# Swaps in a nanobody against the ribonuclease 3 DRBM domain

The target was the DRBM domain of ribonuclease 3 from Leptospira borgpetersenii serovar Hardjo-bovis.

Target sequence: DYKTQLQEYSQKHFKTLPVYRMKGESGPDHSKMFQVSVRIRDQWEASGYGASKKIAEQNAAKELYIRIRR

Starting nanobody, numbered sequentially rather than by an antibody scheme: QVQLQESGGGLVQAGGSLRLSCAVSGSISKIEVMDWYRQAPGKQRELVASLLIASGPDYADSVKGRFTITRDNAKNTVYLQMNSLKPEDTAVYYCHAIAKSAGGGDLGDEYWGQGTQVTVSS

Predicted starting complex, target first:
Amino acid sequence: DYKTQLQEYSQKHFKTLPVYRMKGESGPDHSKMFQVSVRIRDQWEASGYGASKKIAEQNAAKELYIRIRR
Amino acid sequence: QVQLQESGGGLVQAGGSLRLSCAVSGSISKIEVMDWYRQAPGKQRELVASLLIASGPDYADSVKGRFTITRDNAKNTVYLQMNSLKPEDTAVYYCHAIAKSAGGGDLGDEYWGQGTQVTVSS
Repeated sequence: DYKTQLQEYSQKHFKTLPVYRMKGESGPDHSKMFQVSVRIRDQWEASGYGASKKIAEQNAAKELYIRIRR
Repeated sequence: QVQLQESGGGLVQAGGSLRLSCAVSGSISKIEVMDWYRQAPGKQRELVASLLIASGPDYADSVKGRFTITRDNAKNTVYLQMNSLKPEDTAVYYCHAIAKSAGGGDLGDEYWGQGTQVTVSS
């Protein structure tokens, strides 16, 4: 999964771990959407959205992993 | 919860040495990264040294060969040995930690100390 891939890449190349932050939630109570950001140092940051915190984290990790691998 | 407290800062002449300490308390076993940052007046905070617990240390180019980060697990303390100090090293130095929960999928927690002033006179 992308959280694991991002973590391994971050440890190898930046000697640190990604840090995830809850940014917010929106939508009606029965279908909330969560926004999570992920940051590596002060250099890399991306956001992800999902119907759960875990899904939002995976999407944020995917976005950042794809970006930093370019 | 993790608490970080720096000590060891002060005034030193160029060419001298200082050793900074960062005492760590609380949920120590969850800490996976320990860093030192510094911030000079009017400048952005910058990474100085990093210690990923599972591997070795890394350093900013400006301090390589002069600064050494180490950890004493028995004392729950991280050190920054600063040798051959230059006026450009003058800054507030901050201890920083990243803690992770079990499972690898949890939100990470980031912790900062209050900072300790280092002043290097010419």

Every structure and binding effect described here was predicted by computation, and none was measured.

## 1. S50Q

The swap S50Q, in CDR2, was predicted to be harmful. The binder's serine had hydrogen-bonded to target R41 and the backbone of target K15, whereas the mutant could not be placed reliably on the target. Glutamine can also form hydrogen bonds, but its longer side chain may not have fitted the space. The starting sequence remained the working design.

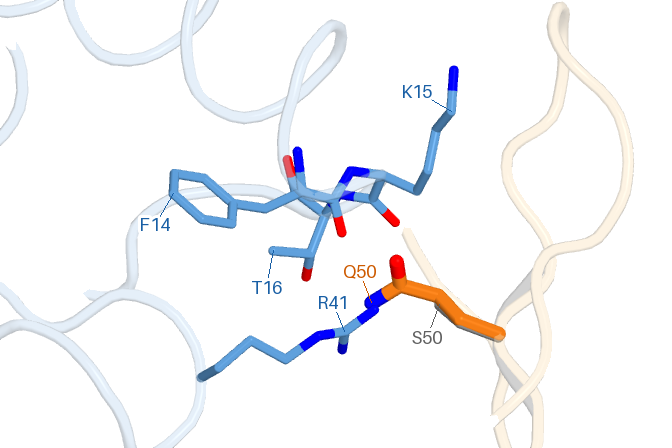
S50Q laid onto the earlier pose, with the old side chain in gray, the new one in orange, and target F14, K15, T16 and R41 in blue. Each close-up shows one of several predicted models, with close polar atoms joined by dashes; some don't hold up in repeat predictions, and the text doesn't count them.

## 2. D35P and S50G

Pairing D35P in CDR1 with S50G was also predicted to be harmful. Binder D35 had formed a salt bridge with target R41, and S50 had hydrogen-bonded to the same arginine. Neither new side chain could supply those interactions, and proline may also have strained the backbone at position 35. The mutant's position was uncertain, and the effects of the two swaps could not be separated.

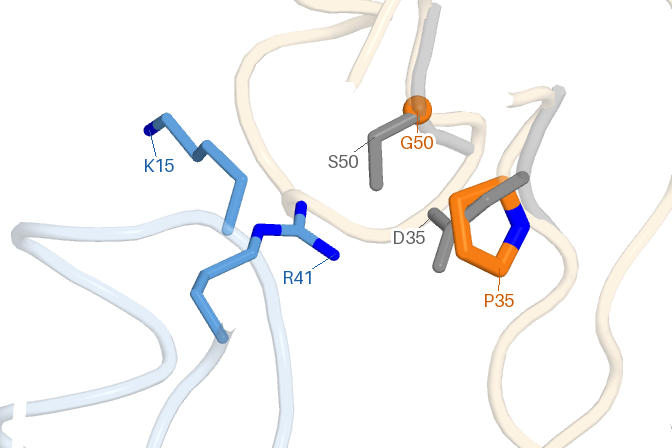
D35P and S50G superimposed on the earlier pose, beside target K15 and R41.

## 3. E32N and V33I

The prediction for the CDR1 swaps E32N and V33I was a harmful one. Binder E32 had rested against target L17, and V33 against target T16 and L17. Shortening one side chain while enlarging its neighbor may have spoiled that fit, although there was no dependable model of the new complex to check.

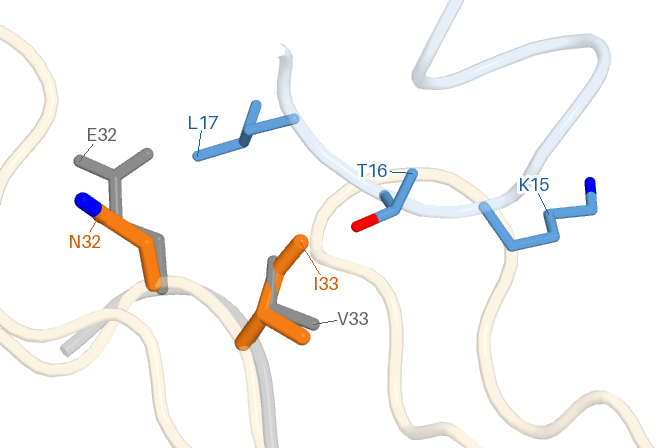
E32N and V33I overlaid on the earlier pose, with target K15, T16 and L17.

## 4. L52V, G105L and E110L

Together, L52V in CDR2 and G105L and E110L in CDR3 were predicted to be harmful. Binder L52 had lain against target Q11 and K15, G105 had grazed target K3 and E57, and E110 had formed salt bridges with target R21 and R39. No clear binding arrangement emerged for the mutant. Leucine cannot balance an arginine's charge, which made E110L a plausible cause, though not an isolated one.

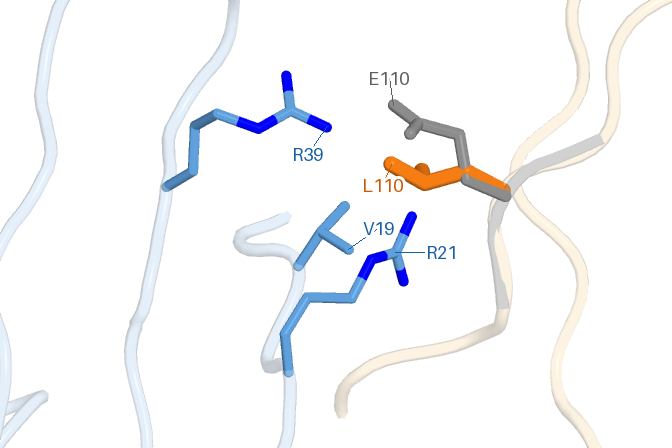
E110L placed on the earlier pose, near target V19, R21 and R39.

## 5. E32Y, D106E and E110D

A mutant carrying E32Y, D106E and E110D came out as harmful in the prediction. It put a bulky ring where binder E32 had met target L17, lengthened an acid that had only brushed target K3 and E57, and shortened the acid paired with target R21 and R39. Its own contacts could not be established. Salt bridges depend on reach as well as charge, so even E110D could have contributed.

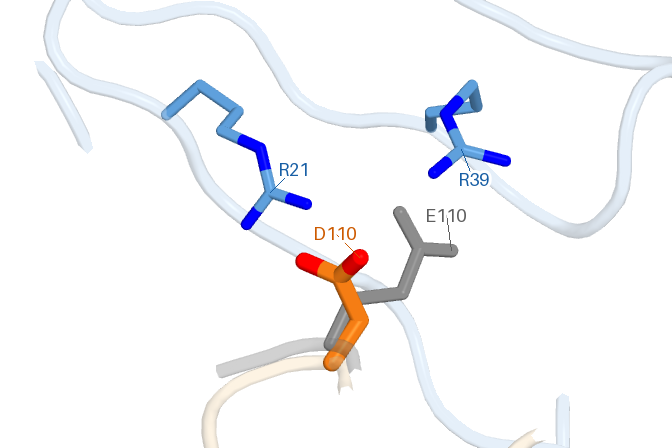
E110D mapped onto the earlier pose, with target R21 and R39.

## 6. L52P and G105F

Harm was also predicted for L52P with G105F. Proline replaced the leucine lying against target Q11 and K15, and a large ring replaced a glycine in slight contact with target K3 and E57. The mutant found no convincing placement. Adding proline and removing glycine both restrict the backbone, so either loop might have changed shape.

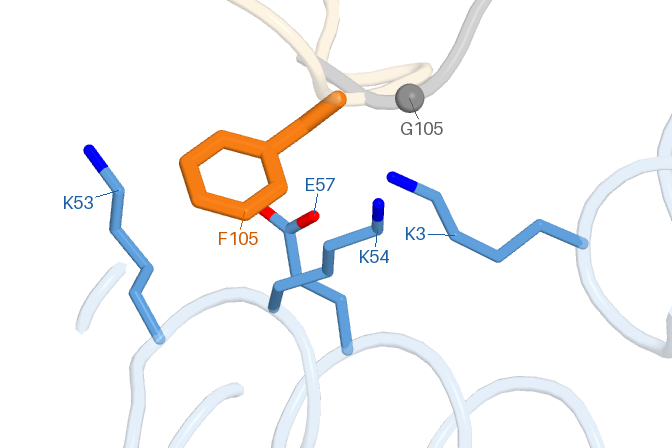
G105F on the earlier pose, among target K3, K53, K54 and E57.

## 7. L52F, L107D and G108A

The combination of L52F, L107D and G108A was predicted to be harmful. Binder L107 had nestled against target Y20 and E57, while G108 had skimmed target V19, Y20 and R21. The new contacts were unresolved, but an aspartate beside target E57 would be expected to trade nonpolar packing for charge repulsion. The ring at binder position 52 might also have crowded target Q11 and K15.

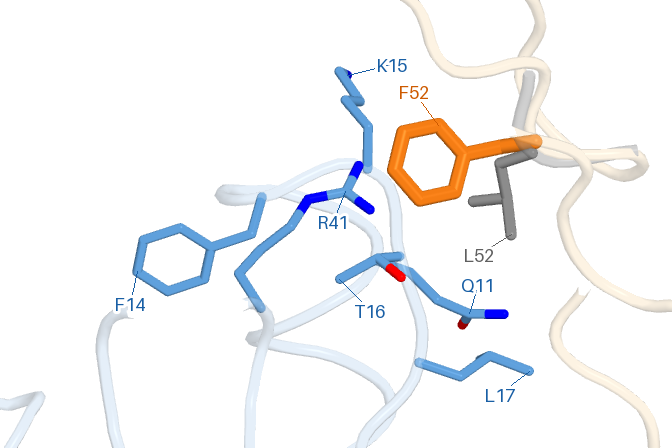
L52F laid over the earlier pose, with target residues including Q11, K15 and L17.

## 8. D58E

On its own, the conservative CDR2 swap D58E was predicted to be harmful. Binder D58 had sat against target K15, and with glutamate the complex could no longer be modelled with confidence. Since the charge was unchanged, side-chain length or geometry was the likelier cause.

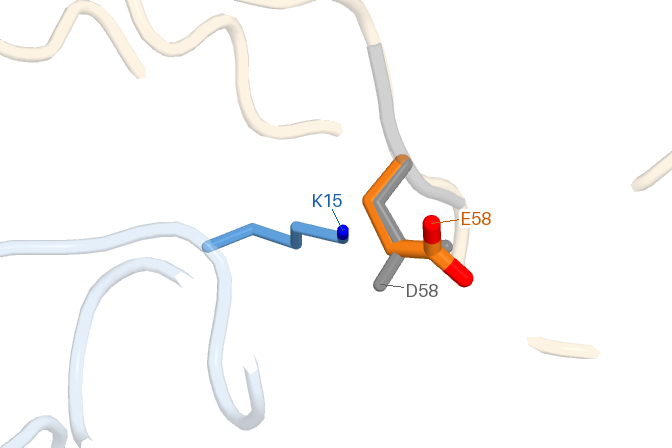
D58E superimposed on the earlier pose, next to target K15.

## 9. L52F and E110W

Introducing aromatic residues through L52F and E110W was predicted to be harmful. Phenylalanine added bulk where the leucine had met target Q11 and K15, and tryptophan removed the charge that had paired with target R21 and R39. Either could have been responsible, and the mutant's orientation was too uncertain to say more.

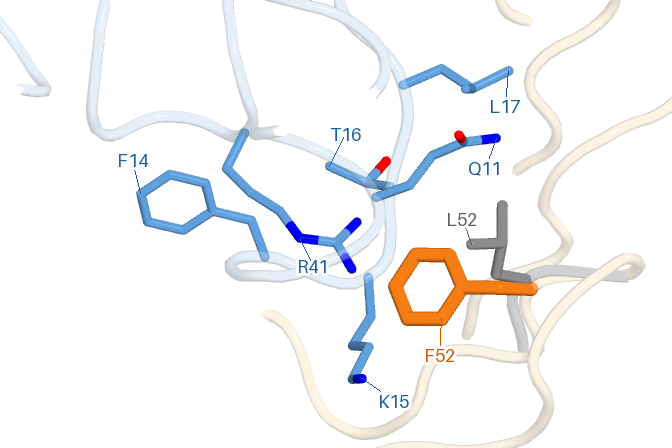
L52F overlaid on the earlier pose, near target Q11, F14, K15, T16, L17 and R41.

## 10. D58F and E110W

With D58F as its partner, E110W again gave a mutant predicted to be harmful. The binder lost acids facing target K15, R21 and R39, and no trustworthy complex was obtained. Uncharged rings were probably a poorer match for this positively charged surface.

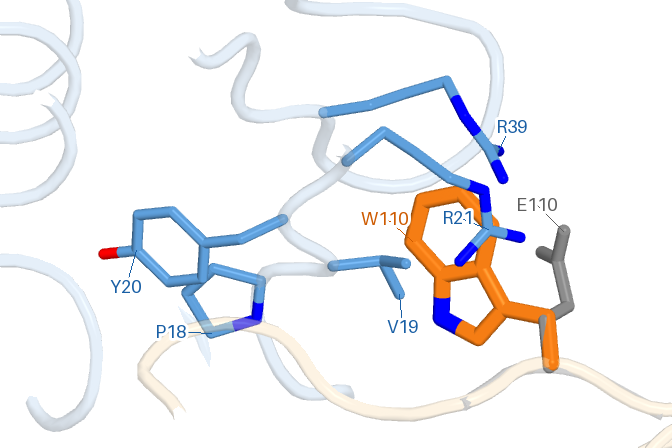
E110W set on the earlier pose, with target P18, V19, Y20, R21 and R39.

## 11. L52F, L107T and G108Y

The swaps L52F, L107T and G108Y were jointly predicted to be harmful. Threonine offered target Y20 and E57 less packing surface than leucine had, and tyrosine needed room where glycine had passed close to target V19, Y20 and R21. Where the mutant would sit was unclear. L52F had now appeared in three harmful mutants, but always in company, so its own effect remained unknown.

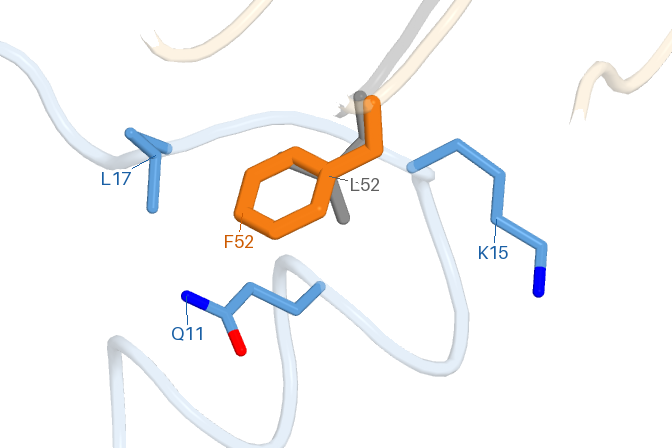
L52F with target Q11, K15 and L17.

## 12. E32I, L52S and L107Y

Changing the binder by E32I, L52S and L107Y had a harmful predicted effect, leaving the starting sequence as the working design. The original side chains had all provided packing: E32 with target L17, L52 with target Q11 and K15, and L107 with target Y20 and E57. Serine may have been too small, or the other replacements poorly shaped, but the modelled complex was too doubtful to tell.

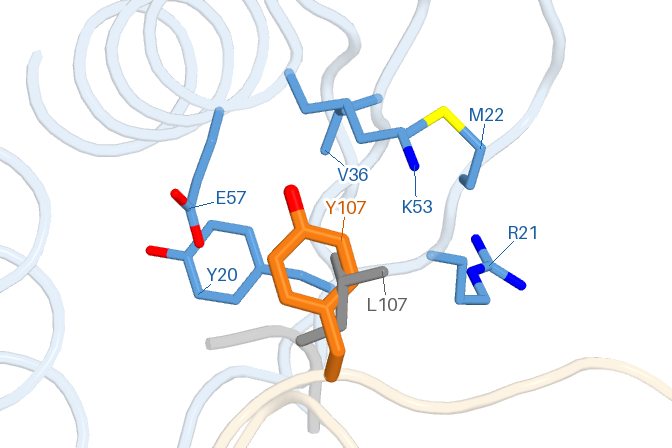
L107Y among target Y20, R21, M22, V36, K53 and E57.

## 13. K100R, S101L and G108A

The CDR3 swaps K100R, S101L and G108A were predicted to be very helpful. Binder K100 had made no lasting contact, and R100 only brushed target Q7 and L17. Position 101 had no steady partner before or after. The faint contacts of position 108 shifted from target V19, Y20 and R21 to target L17 and V19.

These direct contacts hardly explained so large a gain. Elsewhere, however, binder D106 gained a salt bridge with target K54 and binder D109 gained one with target R21, while binder V33 lost its packing with target L17. The swaps may have reshaped CDR3 so that its existing acids reached basic partners. None could be credited individually, and all three entered the working design.

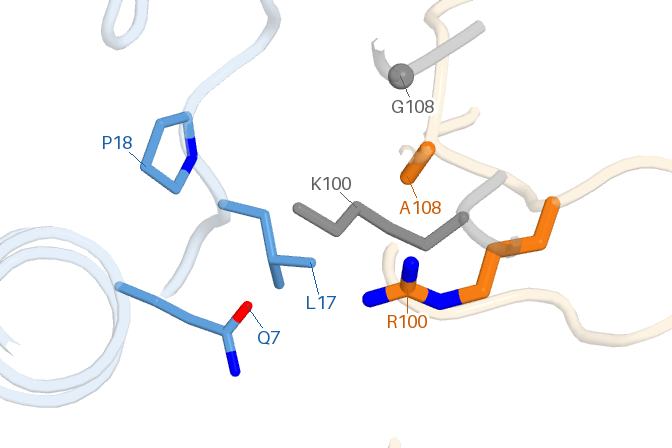
G108A and K100R beside target Q7, L17 and P18.

## 14. S50N

A helpful effect was predicted for S50N. In the working design, binder S50 had hydrogen-bonded only to target R41; asparagine kept that bond and also reached the backbone of target K15. Binder R100 gained a hydrogen bond to target Q7, binder D106 switched its salt bridge from target K54 to K3, and binder R45 lost its bridge with target D42.

Asparagine may have fitted where the longer glutamine had not, although the two were tested with different CDR3 sequences. N50 was carried forward.

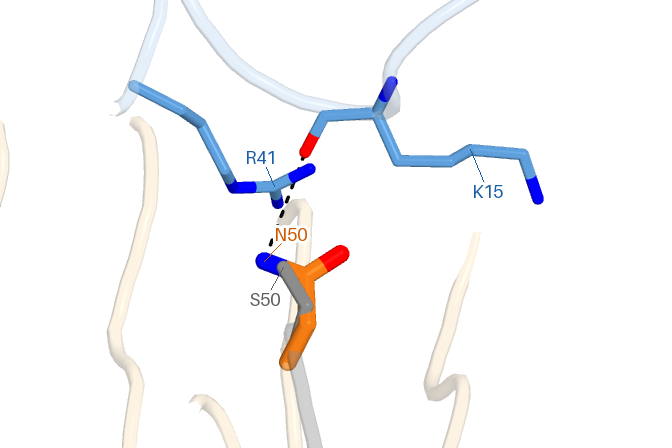
S50N with target K15 and R41.

## 15. N50P and R100Y

Next came N50P with R100Y, a pair predicted to be helpful. Proline gave up the hydrogen bonds to target K15 and R41 and touched those residues only lightly. Tyrosine lost the bond to target Q7 and found no steady partner.

The gains lay elsewhere. In the binder's framework, Y37 hydrogen-bonded to target R41 and R45 recovered its salt bridge with target D42. Binder D106 returned from target K3 to K54, while binder E110 lost its bridge with target R21. One interpretation was that a compact, rigid proline let the framework settle against the target, but R100Y could equally have mattered. Both swaps joined the working design.

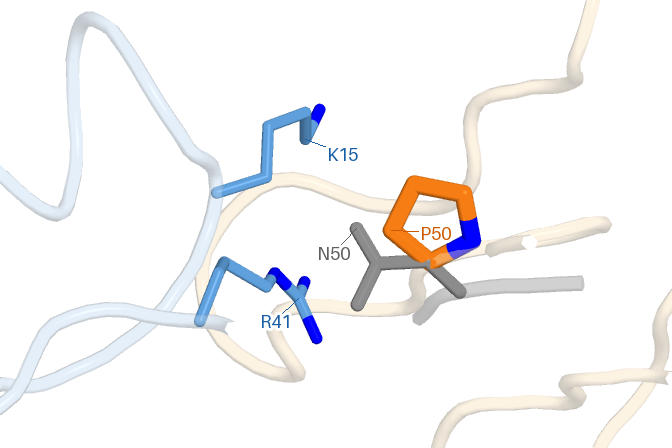
N50P next to target K15 and R41.

## 16. M34L, P50S and D58Y

The mutant with M34L, P50S and D58Y was predicted to be very harmful. Serine restored the hydrogen bonds to target R41 and the K15 backbone, and tyrosine pressed against target K15, which binder D58 had by then only grazed. Binder E110 also regained its salt bridge with target R21.

The contacts did not explain the loss. Binder position 34 had no steady target contact with either side chain; it usually points into a nanobody's core, so an internal disturbance was possible but unproven. The working design was left unchanged.

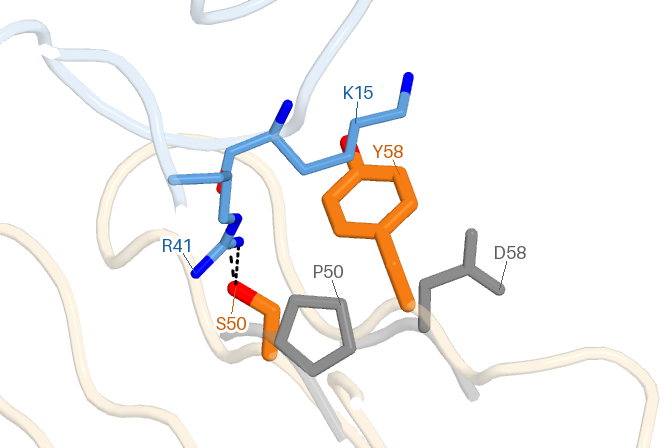
P50S and D58Y beside target K15 and R41.

## 17. P50N, G56T and A108G

Taken together, P50N, G56T and A108G were predicted to be harmful. Binder N50 again hydrogen-bonded to target K15 and R41, and T56 bonded to target K15 where glycine had scarcely reached it. Position 108 had no stable contact in either form. Binder Y100 gained packing with target L17, and E110 bridged to target R21.

Against this, binder D35 and Y37 lost their interactions with target R41, and binder R45 lost its bridge with target D42. That polar network was plausibly worth more than the new bonds around target K15. None of the swaps was kept.

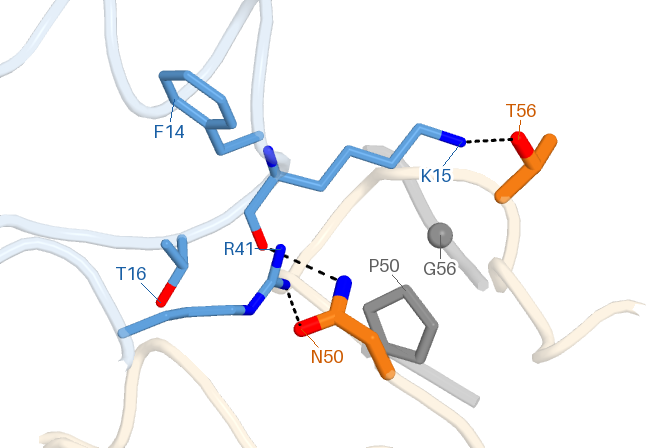
P50N and G56T with target F14, K15, T16 and R41.

## 18. I98L and D106S

The computed effect of the CDR3 swaps I98L and D106S was harmful. Leucine covered target L17 and V19 as isoleucine had, but serine reduced the salt bridge with target K54 to a glancing contact. Binder E110 regained its bridge with target R21. The lost charge at position 106 was the more visible explanation, although a subtler packing cost at position 98 could not be excluded. Neither swap was carried forward.

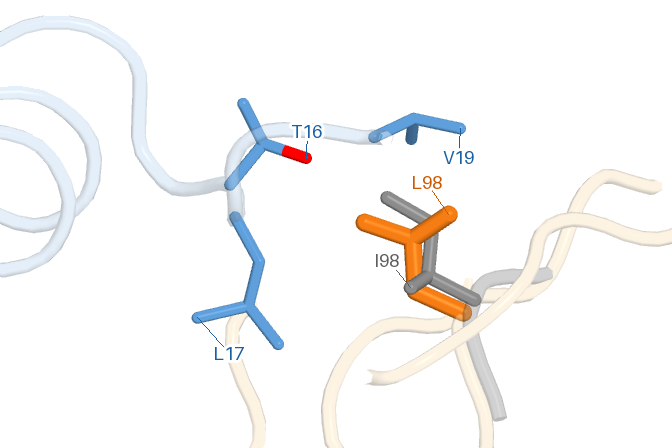
I98L against target T16, L17 and V19.

## The resulting design

The best design was mutant 15, which differed from the start by S50P, K100Y, S101L and G108A. Together these swaps were predicted to be very helpful, and the interface was modelled with confidence.

Final sequence: QVQLQESGGGLVQAGGSLRLSCAVSGSISKIEVMDWYRQAPGKQRELVAPLLIASGPDYADSVKGRFTITRDNAKNTVYLQMNSLKPEDTAVYYCHAIAYLAGGGDLADEYWGQGTQVTVSS

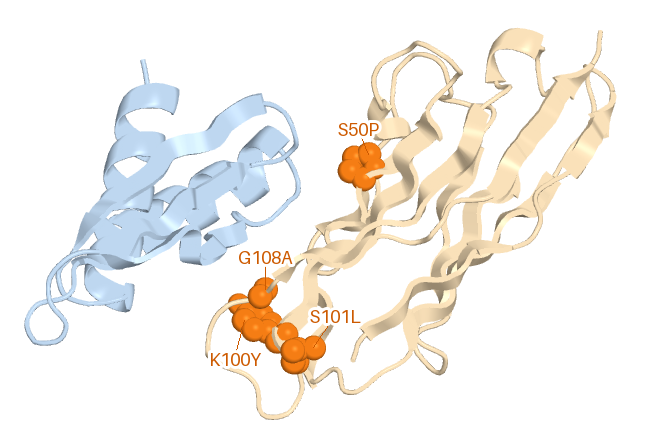
The whole final complex, with the target in pale blue, the binder in pale orange, and the side chains that differ from the start as orange spheres.

## What the predictions favored against this target

The predictions favored acidic binder side chains facing the target's basic residues: D35 with target R41, D106 with target K54, D109 with target R21, and E110 with target R39. Target R41 appeared central, since it also received a hydrogen bond from binder Y37 and packing from binder L47. Next to it, the charges were reversed, with binder R45 pairing with target D42.

Medium-sized aliphatic side chains supplied much of the packing: binder V33 on target T16, L52 on target Q11 and K15, I98 on target L17 and V19, and L107 on target Y20 and E57. Binder E32 also rested on target L17, and the small, polar S55 hydrogen-bonded to target K15. At binder position 50, asparagine was preferred to serine, and proline did better still when accompanied by Y100. The retained swaps seemed to act indirectly, by helping other residues meet the target.

The predictions argued against glutamine at binder position 50 and glutamate at 58, each harmful alone in the starting design. They also disfavored combinations that replaced E32, D35, L52, D106, L107 or E110, although individual blame was uncertain. Extra contacts with target K15, or a restored bridge from binder E110 to target R21, were no guarantee of improvement. The favored binder kept its aliphatic packing and its network around target R41 and D42, with the CDR3 acids within reach of their basic partners.